# Mutating a helical minibinder against a bacterial polyketide cyclase

The starting design is a 63-residue minibinder, two helices joined by a loop, that lies against a bacterial polyketide cyclase. All structures and changes in binding here come from computation, not experiment.

Target sequence: MLPQHTLSISINRPPEVVYDFAWQPEAFMKWASGLAKTLVQAKGKWIAHTPNGPVQVRFTPHNHFGILDHWVVPPTGEETYIGLRVIPNQAGSEVVFTFYRTPEMDDATFEADRETIRADLETLKGIVEGGAISPGYPEAQP

Starting binder: SKEEAYQKAFDALAKAQSNYGDHLVDYYKYGLGNPKSQKQYKKEKKKYEKKRDALLDFLEKNS

Modelled complex:
Amino acid sequence: MLPQHTLSISINRPPEVVYDFAWQPEAFMKWASGLAKTLVQAKGKWIAHTPNGPVQVRFTPHNHFGILDHWVVPPTGEETYIGLRVIPNQAGSEVVFTFYRTPEMDDATFEADRETIRADLETLKGIVEGGAISPGYPEAQP
Amino acid sequence: SKEEAYQKAFDALAKAQSNYGDHLVDYYKYGLGNPKSQKQYKKEKKKYEKKRDALLDFLEKNS
């Protein structure tokens, strides 16, 4: 059993809005920078290019349960499960991200990974809550 | 070579995917609920999907 760690962030948008953005692998690359630098679908598989070579990422299909769970699948060795959920909190959402510390991670590597995940959750929040009002968009007008 | 052709096609698809992702981000960040903004990212999605499907068909035929 690997040690687990969980980070969460509150997002002031309905769960449907958060999920409809975050579930798409193509959006994943825009907020989840710590999990993949490059994530491209090839040969029916999602391939992430990491400093240690390519790995497959297997995503949970689109669903109505807020489930964004995915697996990192190396060419050899065991896959790593990542629990990622969008759950309701009244009119808003909580995004819950569970990750695991592997035996080869020293303290510095683990802390850097944790900070990256925290920053990624903040990026997701910034996107779906909106950062600036664009001229000419009715819902975005001041 | 075959490897060079694959890498070039992979890079082109990665760029199209990233472009679609950028428009999706712009929709949620600046244009959520706006029909023009929705139409724009969906247009880019179709462009990306065409390139994705063409590459997958190429790989199937050359496997």
């Amino acid at each position: 059993m690997l040690p687990q760690h969980t980070l969460s962030i509150s997002i002031n948008r309905p769960p449907e809005v958060v999920y409809d953005f975050a579930w798409q692998p193509e959006a994943f690359m825009k907020w989840a920078s710590g999990l993949a630098k490059t994530l491209v679908q090839a040969k029916g598989k999602w391939i992430a290019h990491t400093p240690n070579g390519p790995v497959q990422v297997r995503f949970t299909p689109h669903n109505h349960f807020g489930i964004l769970d995915h697996w990192v699948v190396p060419p050899t060795g065991e896959e790593t499960y990542i629990g990622l959920r969008v759950i309701p909190n009244q009119a808003g959402s909580e995004v819950v991200f569970t990750f695991y510390r592997t035996p080869e991670m020293d303290d510095a590597t683990f802390e850097a990974d944790r900070e990256t995940i925290r920053a990624d959750l903040e990026t997701l929040k910034g996107i779906v809550e909106g950062g600036a009002i664009s001229p000419g968009y009715p819902e975005a007008q001041p | 070579s075959k490897e060079e052709a694959y890498q070039k096609a992979f890079d082109a698809l990665a760029k199209a995917q990233s472009n679609y992702g950028d428009h999706l981000v712009d929709y949620y960040k600046y244009g959520l609920g706006n029909p023009k903004s929705q139409k724009q990212y969906k247009k880019e999605k179709k462009k990306y999907e065409k390139k994705r499907d063409a590459l997958l068909d190429f790989l199937e035929k050359n496997s």

Helix 1 makes most of the contacts. At one end, binder F10 and L13 rest on target V40, part of a strand. In the middle, binder S18 and D22 engage target K30. Further along, binder L24, V25 and Y28 gather around target F21. From helix 2, binder Y48 hydrogen bonds to target E26.

Each step is compared with the parent sequence, meaning the best design so far. Mutated positions are always the binder's, and mutations carry forward only where I say so.

## Step 1: Q17L/R52L

Q17 hydrogen bonds to the backbone of target L39, while R52 only grazes target Q41. With leucine at both, the design is predicted to bind much worse.

L17 packs against target E26 and M29, and L52 against target Q41, but binder Y48 loses its hydrogen bond to target E26. Leucine's side chain cannot replace the glutamine's backbone bond either, so the added packing probably fails to make up for the lost polar contacts.

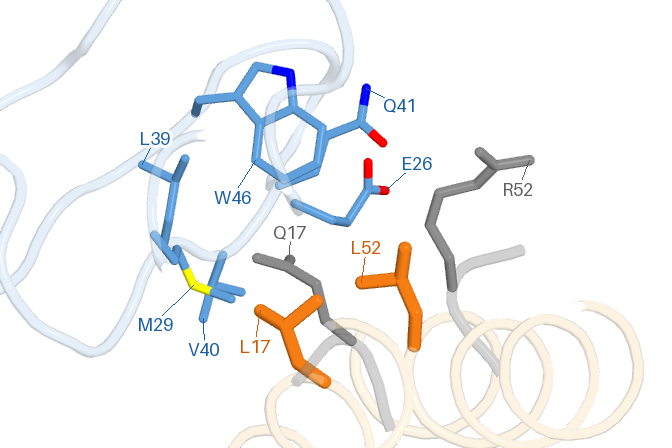
Q17L/R52L near target E26, M29, L39 and Q41, with old side chains in gray, new ones in orange and target residues in blue. Only one of the repeated predictions is pictured each time, with dashes for its possible hydrogen bonds; only those that persist from model to model count as bonds in the text.

## Step 2: S18Q/L32V

S18 hydrogen bonds to target K30 through both side chain and backbone, and L32, in the loop, packs on target V17. The pair is predicted to weaken binding.

Q18 merely brushes target K30 and K37, and V32 has no steady contact. Binder Q17 picks up target M29, apparently too little compensation. Glutamine may be too long for the serine's bonding geometry, and valine too short for the leucine's reach.

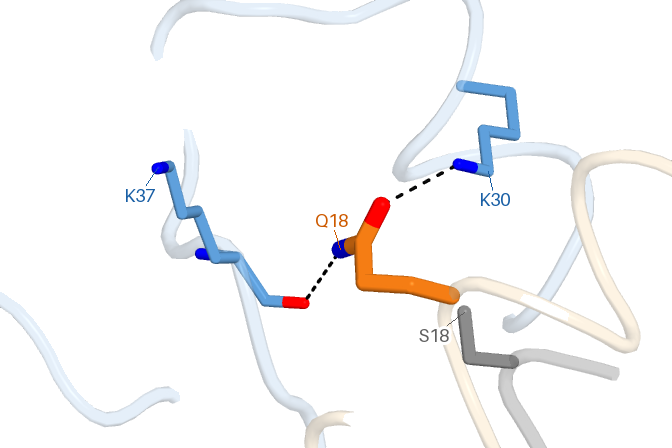
S18Q beside target K30 and K37.

## Step 3: L32D/S37R

Here charges replace L32, which touches target V17, and S37, which sits against target Y137. By the model, this variant is less likely to bind.

Neither new residue keeps a steady contact. Aspartate is a poor partner for a valine, and arginine finds no salt bridge, so the likely cost is two small contacts given up for nothing.

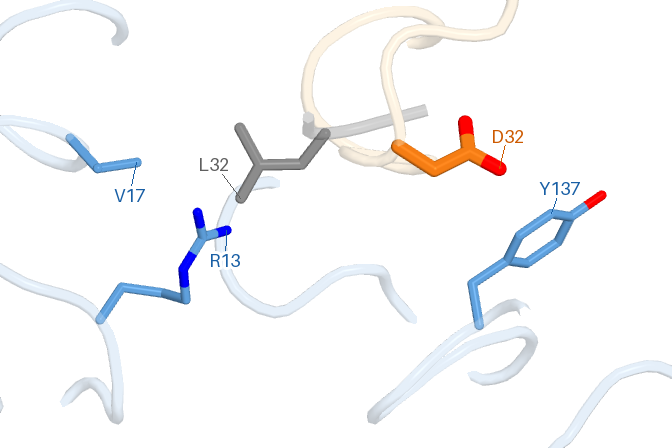
L32D with target R13, V17 and Y137.

## Step 4: A14K/G33N

Neither A14 in helix 1 nor G33 in the loop has a steady target contact. Changing them is predicted to impair binding.

K14 reaches target T38, but neighboring binder L13 comes off target V40, and N33 touches nothing consistently. The lysine may crowd this end of the helix, or the loop may need glycine's flexibility.

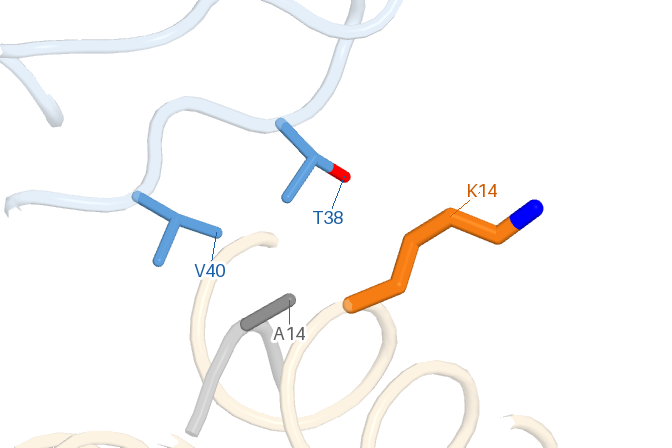
A14K next to target T38 and V40.

## Step 5: Q17E/L24E

Q17 bonds to the target L39 backbone, and L24 nestles among target F21, Q24 and A27. Two glutamates are predicted to weaken binding severely.

The model cannot place this variant reliably, so there are no new contacts to read. Plausibly, E24 pushes a charge into a largely nonpolar spot, while E17 lacks glutamine's hydrogen bond donor. Both are also near the acidic target E26.

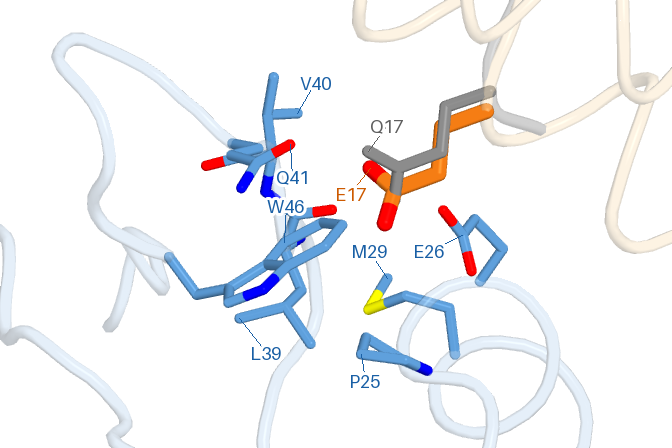
Q17E, with the variant laid onto the earlier design's pose, near target E26, M29, L39 and Q41.

## Step 6: Y48L/L56S

Y48 both packs on and hydrogen bonds to target E26, and L56 rests on target A42. Predicted binding is essentially unchanged.

L48 keeps the packing, S56 just skims target K43, and binder L24 loses target F21. Meanwhile binder R52 forms a salt bridge with target E26, which may stand in for the tyrosine's hydrogen bond. The parent sequence stays.

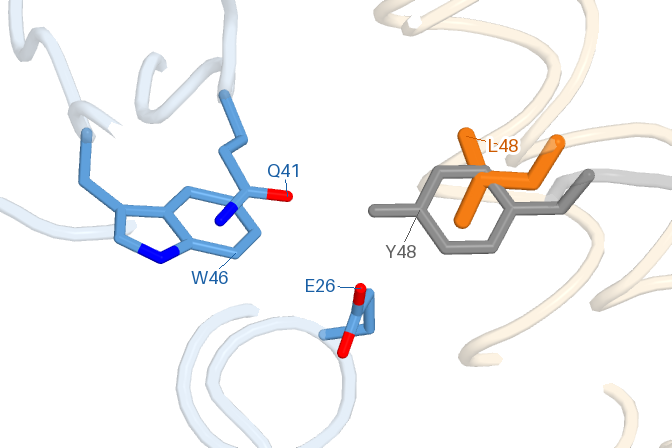
Y48L with target E26, Q41 and W46.

## Step 7: Y48E/R52K

This step changes Y48, the partner of target E26, along with R52, which lightly touches target Q41. The result is predicted to bind worse.

K52 makes a salt bridge with target E26, but E48 puts a negative charge beside that same glutamate. Helix 1 also loses its contacts with target H49, L39 and G130. Since leucine at 48 is tolerated in step 6, charge repulsion is a likelier explanation than the missing ring.

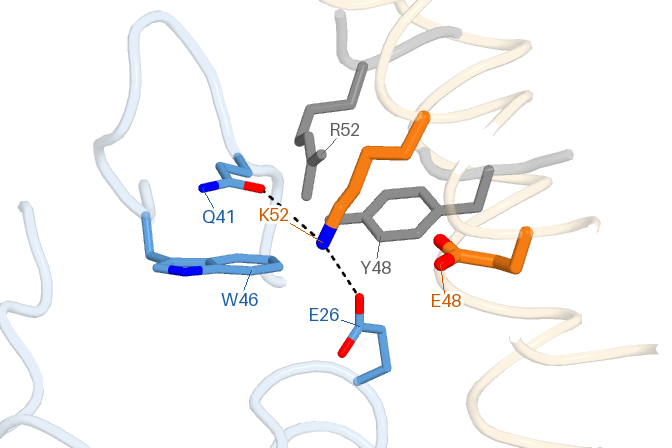
Y48E/R52K near target E26, Q41 and W46.

## Step 8: G21V/G33A

G21 faces target E26 and K30 with the faintest of contacts, and G33 has no steady partner. Giving both a side chain makes the design far less likely to bind, by the model.

V21 packs on target E26 and K30, and binder Y28 gains a bond to the target F21 backbone, while A33 remains out of contact. However, binder S18 loses both bonds to target K30, and binder L24 leaves target A27. Valine probably wedges apart surfaces that glycine lets approach closely, though a cost in the loop is possible too.

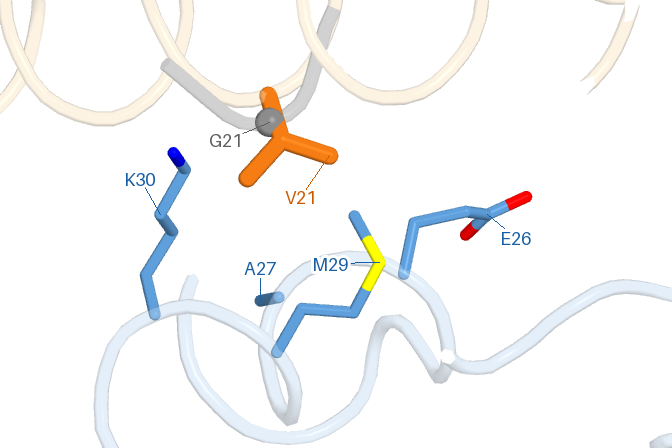
G21V against target E26, A27, M29 and K30.

## Step 9: F10M/D22S

F10 lies on target V40 and H49, and D22 forms a salt bridge with target K30. The model predicts little difference in binding.

M10 holds target V40 but not H49, and S22 hydrogen bonds to target K30. A neutral polar partner seems enough for that lysine. Neither mutation is kept.

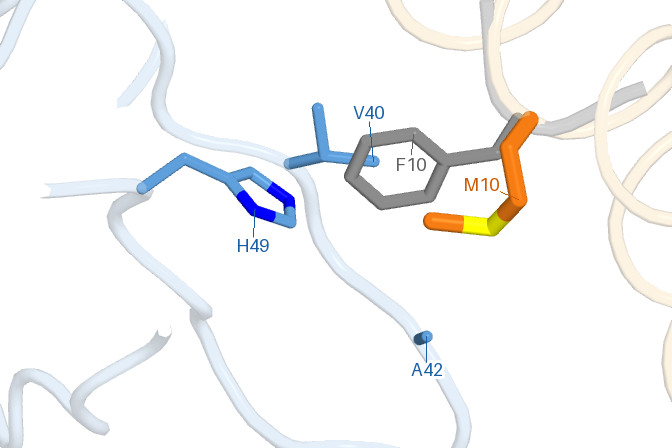
F10M with target V40, A42 and H49.

## Step 10: Y28H/N34D

Y28 covers target V17 and F21, while loop residue N34 grazes target Y137, P138 and E139. Together, the mutations are predicted to impair binding.

H28 keeps target F21 but trades V17 for D20. D34 only brushes target S134, and binder K29 loses target G130. The smaller, more polar histidine likely covers this hydrophobic patch less well.

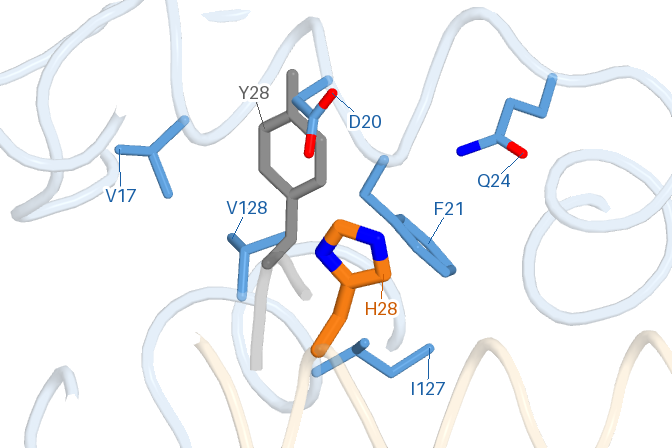
Y28H near target V17, D20 and F21.

## Step 11: F10Y/D22N

Again the positions are F10, on target V40 and H49, and D22, paired with target K30. This combination is predicted to improve binding, and it becomes the parent sequence.

Y10 preserves both packing contacts and adds a hydrogen bond to target H49, while N22 hydrogen bonds to target K30. The tyrosine hydroxyl is an appealing explanation, since it adds a polar bond without sacrificing the ring, but the mutations arrive together.

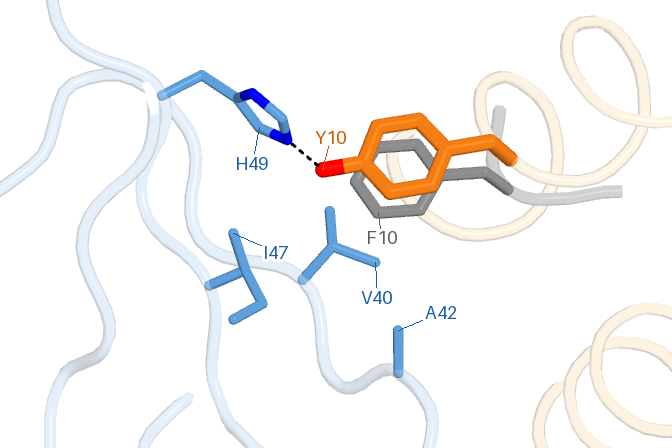
F10Y beside target V40, A42, I47 and H49.

## Step 12: K29I/R52A

In the new parent sequence, K29 packs on target I127 and G130 and makes a backbone-to-backbone hydrogen bond with target G131. R52 just reaches target E26. The variant is predicted to bind far worse.

No reliable pose emerges. Branched isoleucine may fit badly where a flexible lysine lay, and alanine removes a positive charge near target E26, but these are guesses.

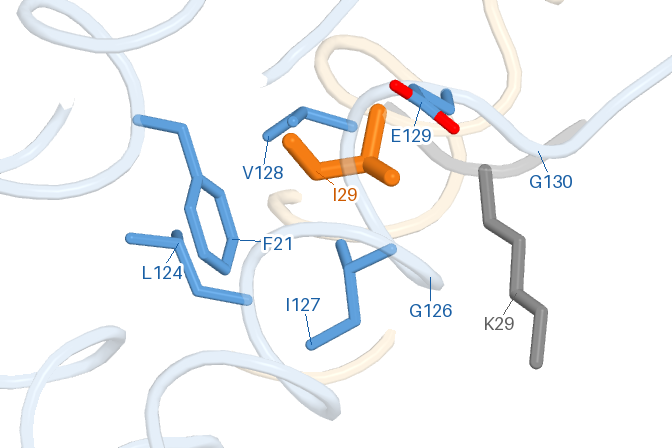
K29I, with the variant laid onto the earlier design's pose, near target G126, I127 and G130.

## Step 13: A16L/K29R

A16 has no steady target contact, and K29 lies along target I127, G130 and G131. These mutations are predicted to strengthen binding, and both join the parent sequence.

Their own contacts don't explain it: L16 has no steady partner, and R29 only skims target G126, I127, G130 and G131. The gains come elsewhere. Binder Y10 adds target A42, binder A14 meets target V40, and binder Q17 bonds to the target Q41 backbone. Helix 1 may be settling better against the strand.

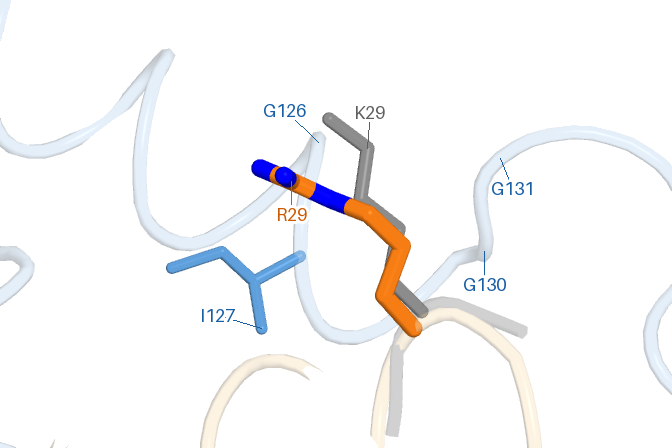
K29R alongside target G126, I127, G130 and G131.

## Step 14: Y20N/G21E

Y20 packs on target E26, and G21 sits lightly against target E26 and K30. By the model, the double mutant is much less likely to bind.

Its placement is too uncertain to interpret. As in step 8, a side chain at 21 may simply not fit, and this one brings a like charge toward target E26. Losing the tyrosine ring could add to the cost.

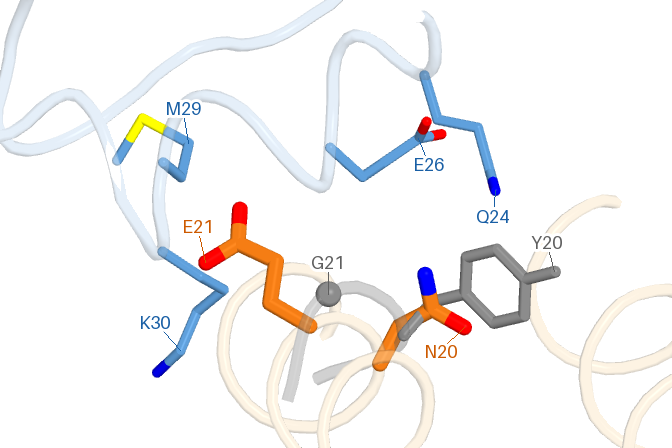
Y20N/G21E near target Q24, E26, M29 and K30.

## Step 15: N22D/Q40K

N22 hydrogen bonds to target K30, and Q40 in helix 2 has no steady contact. Predicted binding stays about level, so the parent sequence is retained.

D22 restores the salt bridge with target K30, and K40 finds no partner. The charged pair seems to offer no advantage over the neutral hydrogen bond.

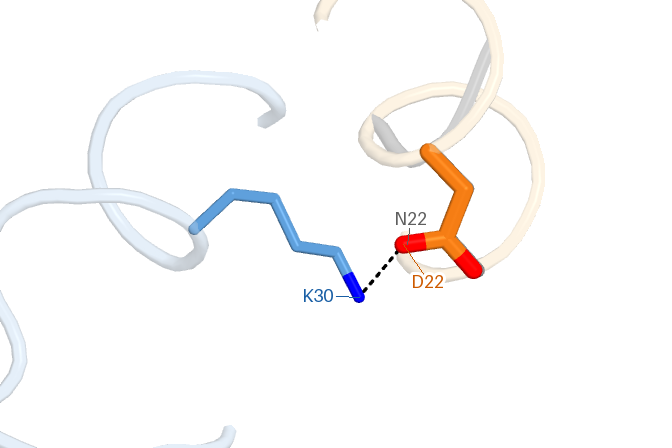
N22D facing target K30.

## Step 16: N22D/A54K

The same change to N22, the partner of target K30, now accompanies a mutation at A54, which has no steady contact. There is no appreciable change in predicted binding, and neither is adopted.

D22 again pairs with target K30, while K54 stays off the interface. Two neutral results with aspartate suggest that F10Y contributes more than D22N to the gain in step 11.

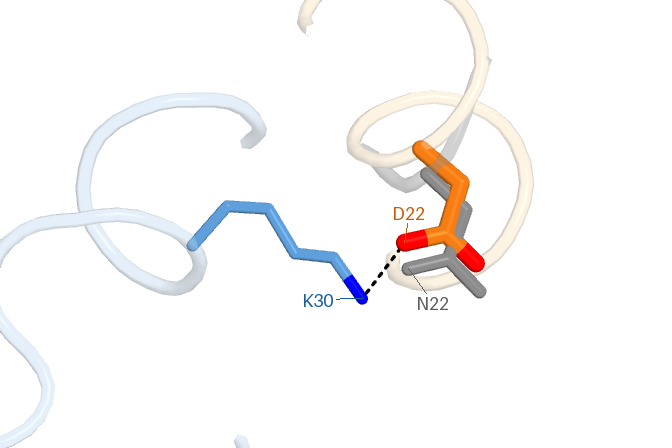
N22D with target K30.

## Step 17: L24D/L32F

L24 now packs on target Q24, E26 and A27, and L32 grazes target V17 and V128. The pair is predicted to impair binding sharply.

The model finds no dependable pose. As with glutamate in step 5, an acid at 24 probably suffers from burial near target E26. The bulkier F32 may contribute as well.

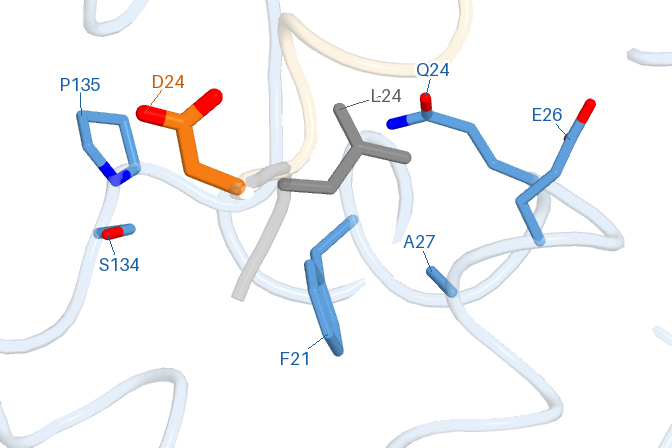
L24D near target F21, Q24, E26 and A27.

## The best design

The best design is the one from step 13, carrying F10Y/A16L/D22N/K29R. It is predicted to bind much better than the start, and its interface is modelled with confidence.

Final binder: SKEEAYQKAYDALAKLQSNYGNHLVDYYRYGLGNPKSQKQYKKEKKKYEKKRDALLDFLEKNS

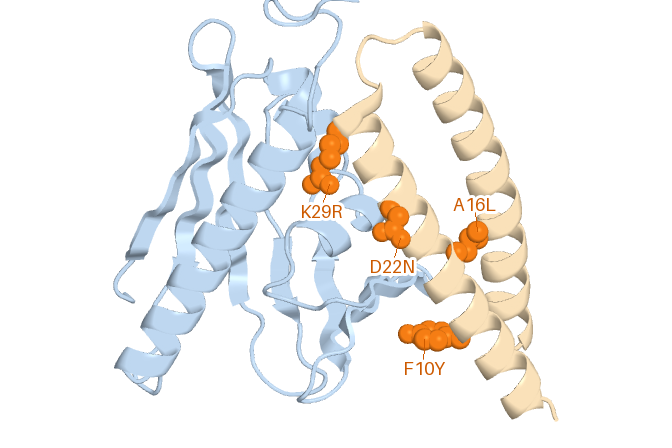
The final complex, with the target pale blue, the binder pale orange and side chains that differ from the start as orange spheres.

## What this target wants

The predictions favor a closely seated helix 1, though paired mutations make each individual preference an inference. Against the strand, they favor tyrosine at binder 10, packing on target V40 and bonding to H49. Nonpolar residues at binder 13 and 14 support it, and glutamine at 17 bonds to the target backbone.

In the middle, the favored binder residues are serine at 18 and glycine at 21, with a polar partner for target K30 at 22 that need not be charged. Binder Y20, L24 and Y48 pack around target E26, and binder V25 and Y28 cover the hydrophobic patch at target F21. Lysine or arginine suits binder 29, and every variant that alters loop residues L32 or G33 is predicted to bind worse.

The predictions argue against acids near target E26, especially at binder 24 and 48, against bulk at 21, and against trading established hydrogen bonds for extra hydrophobic contact.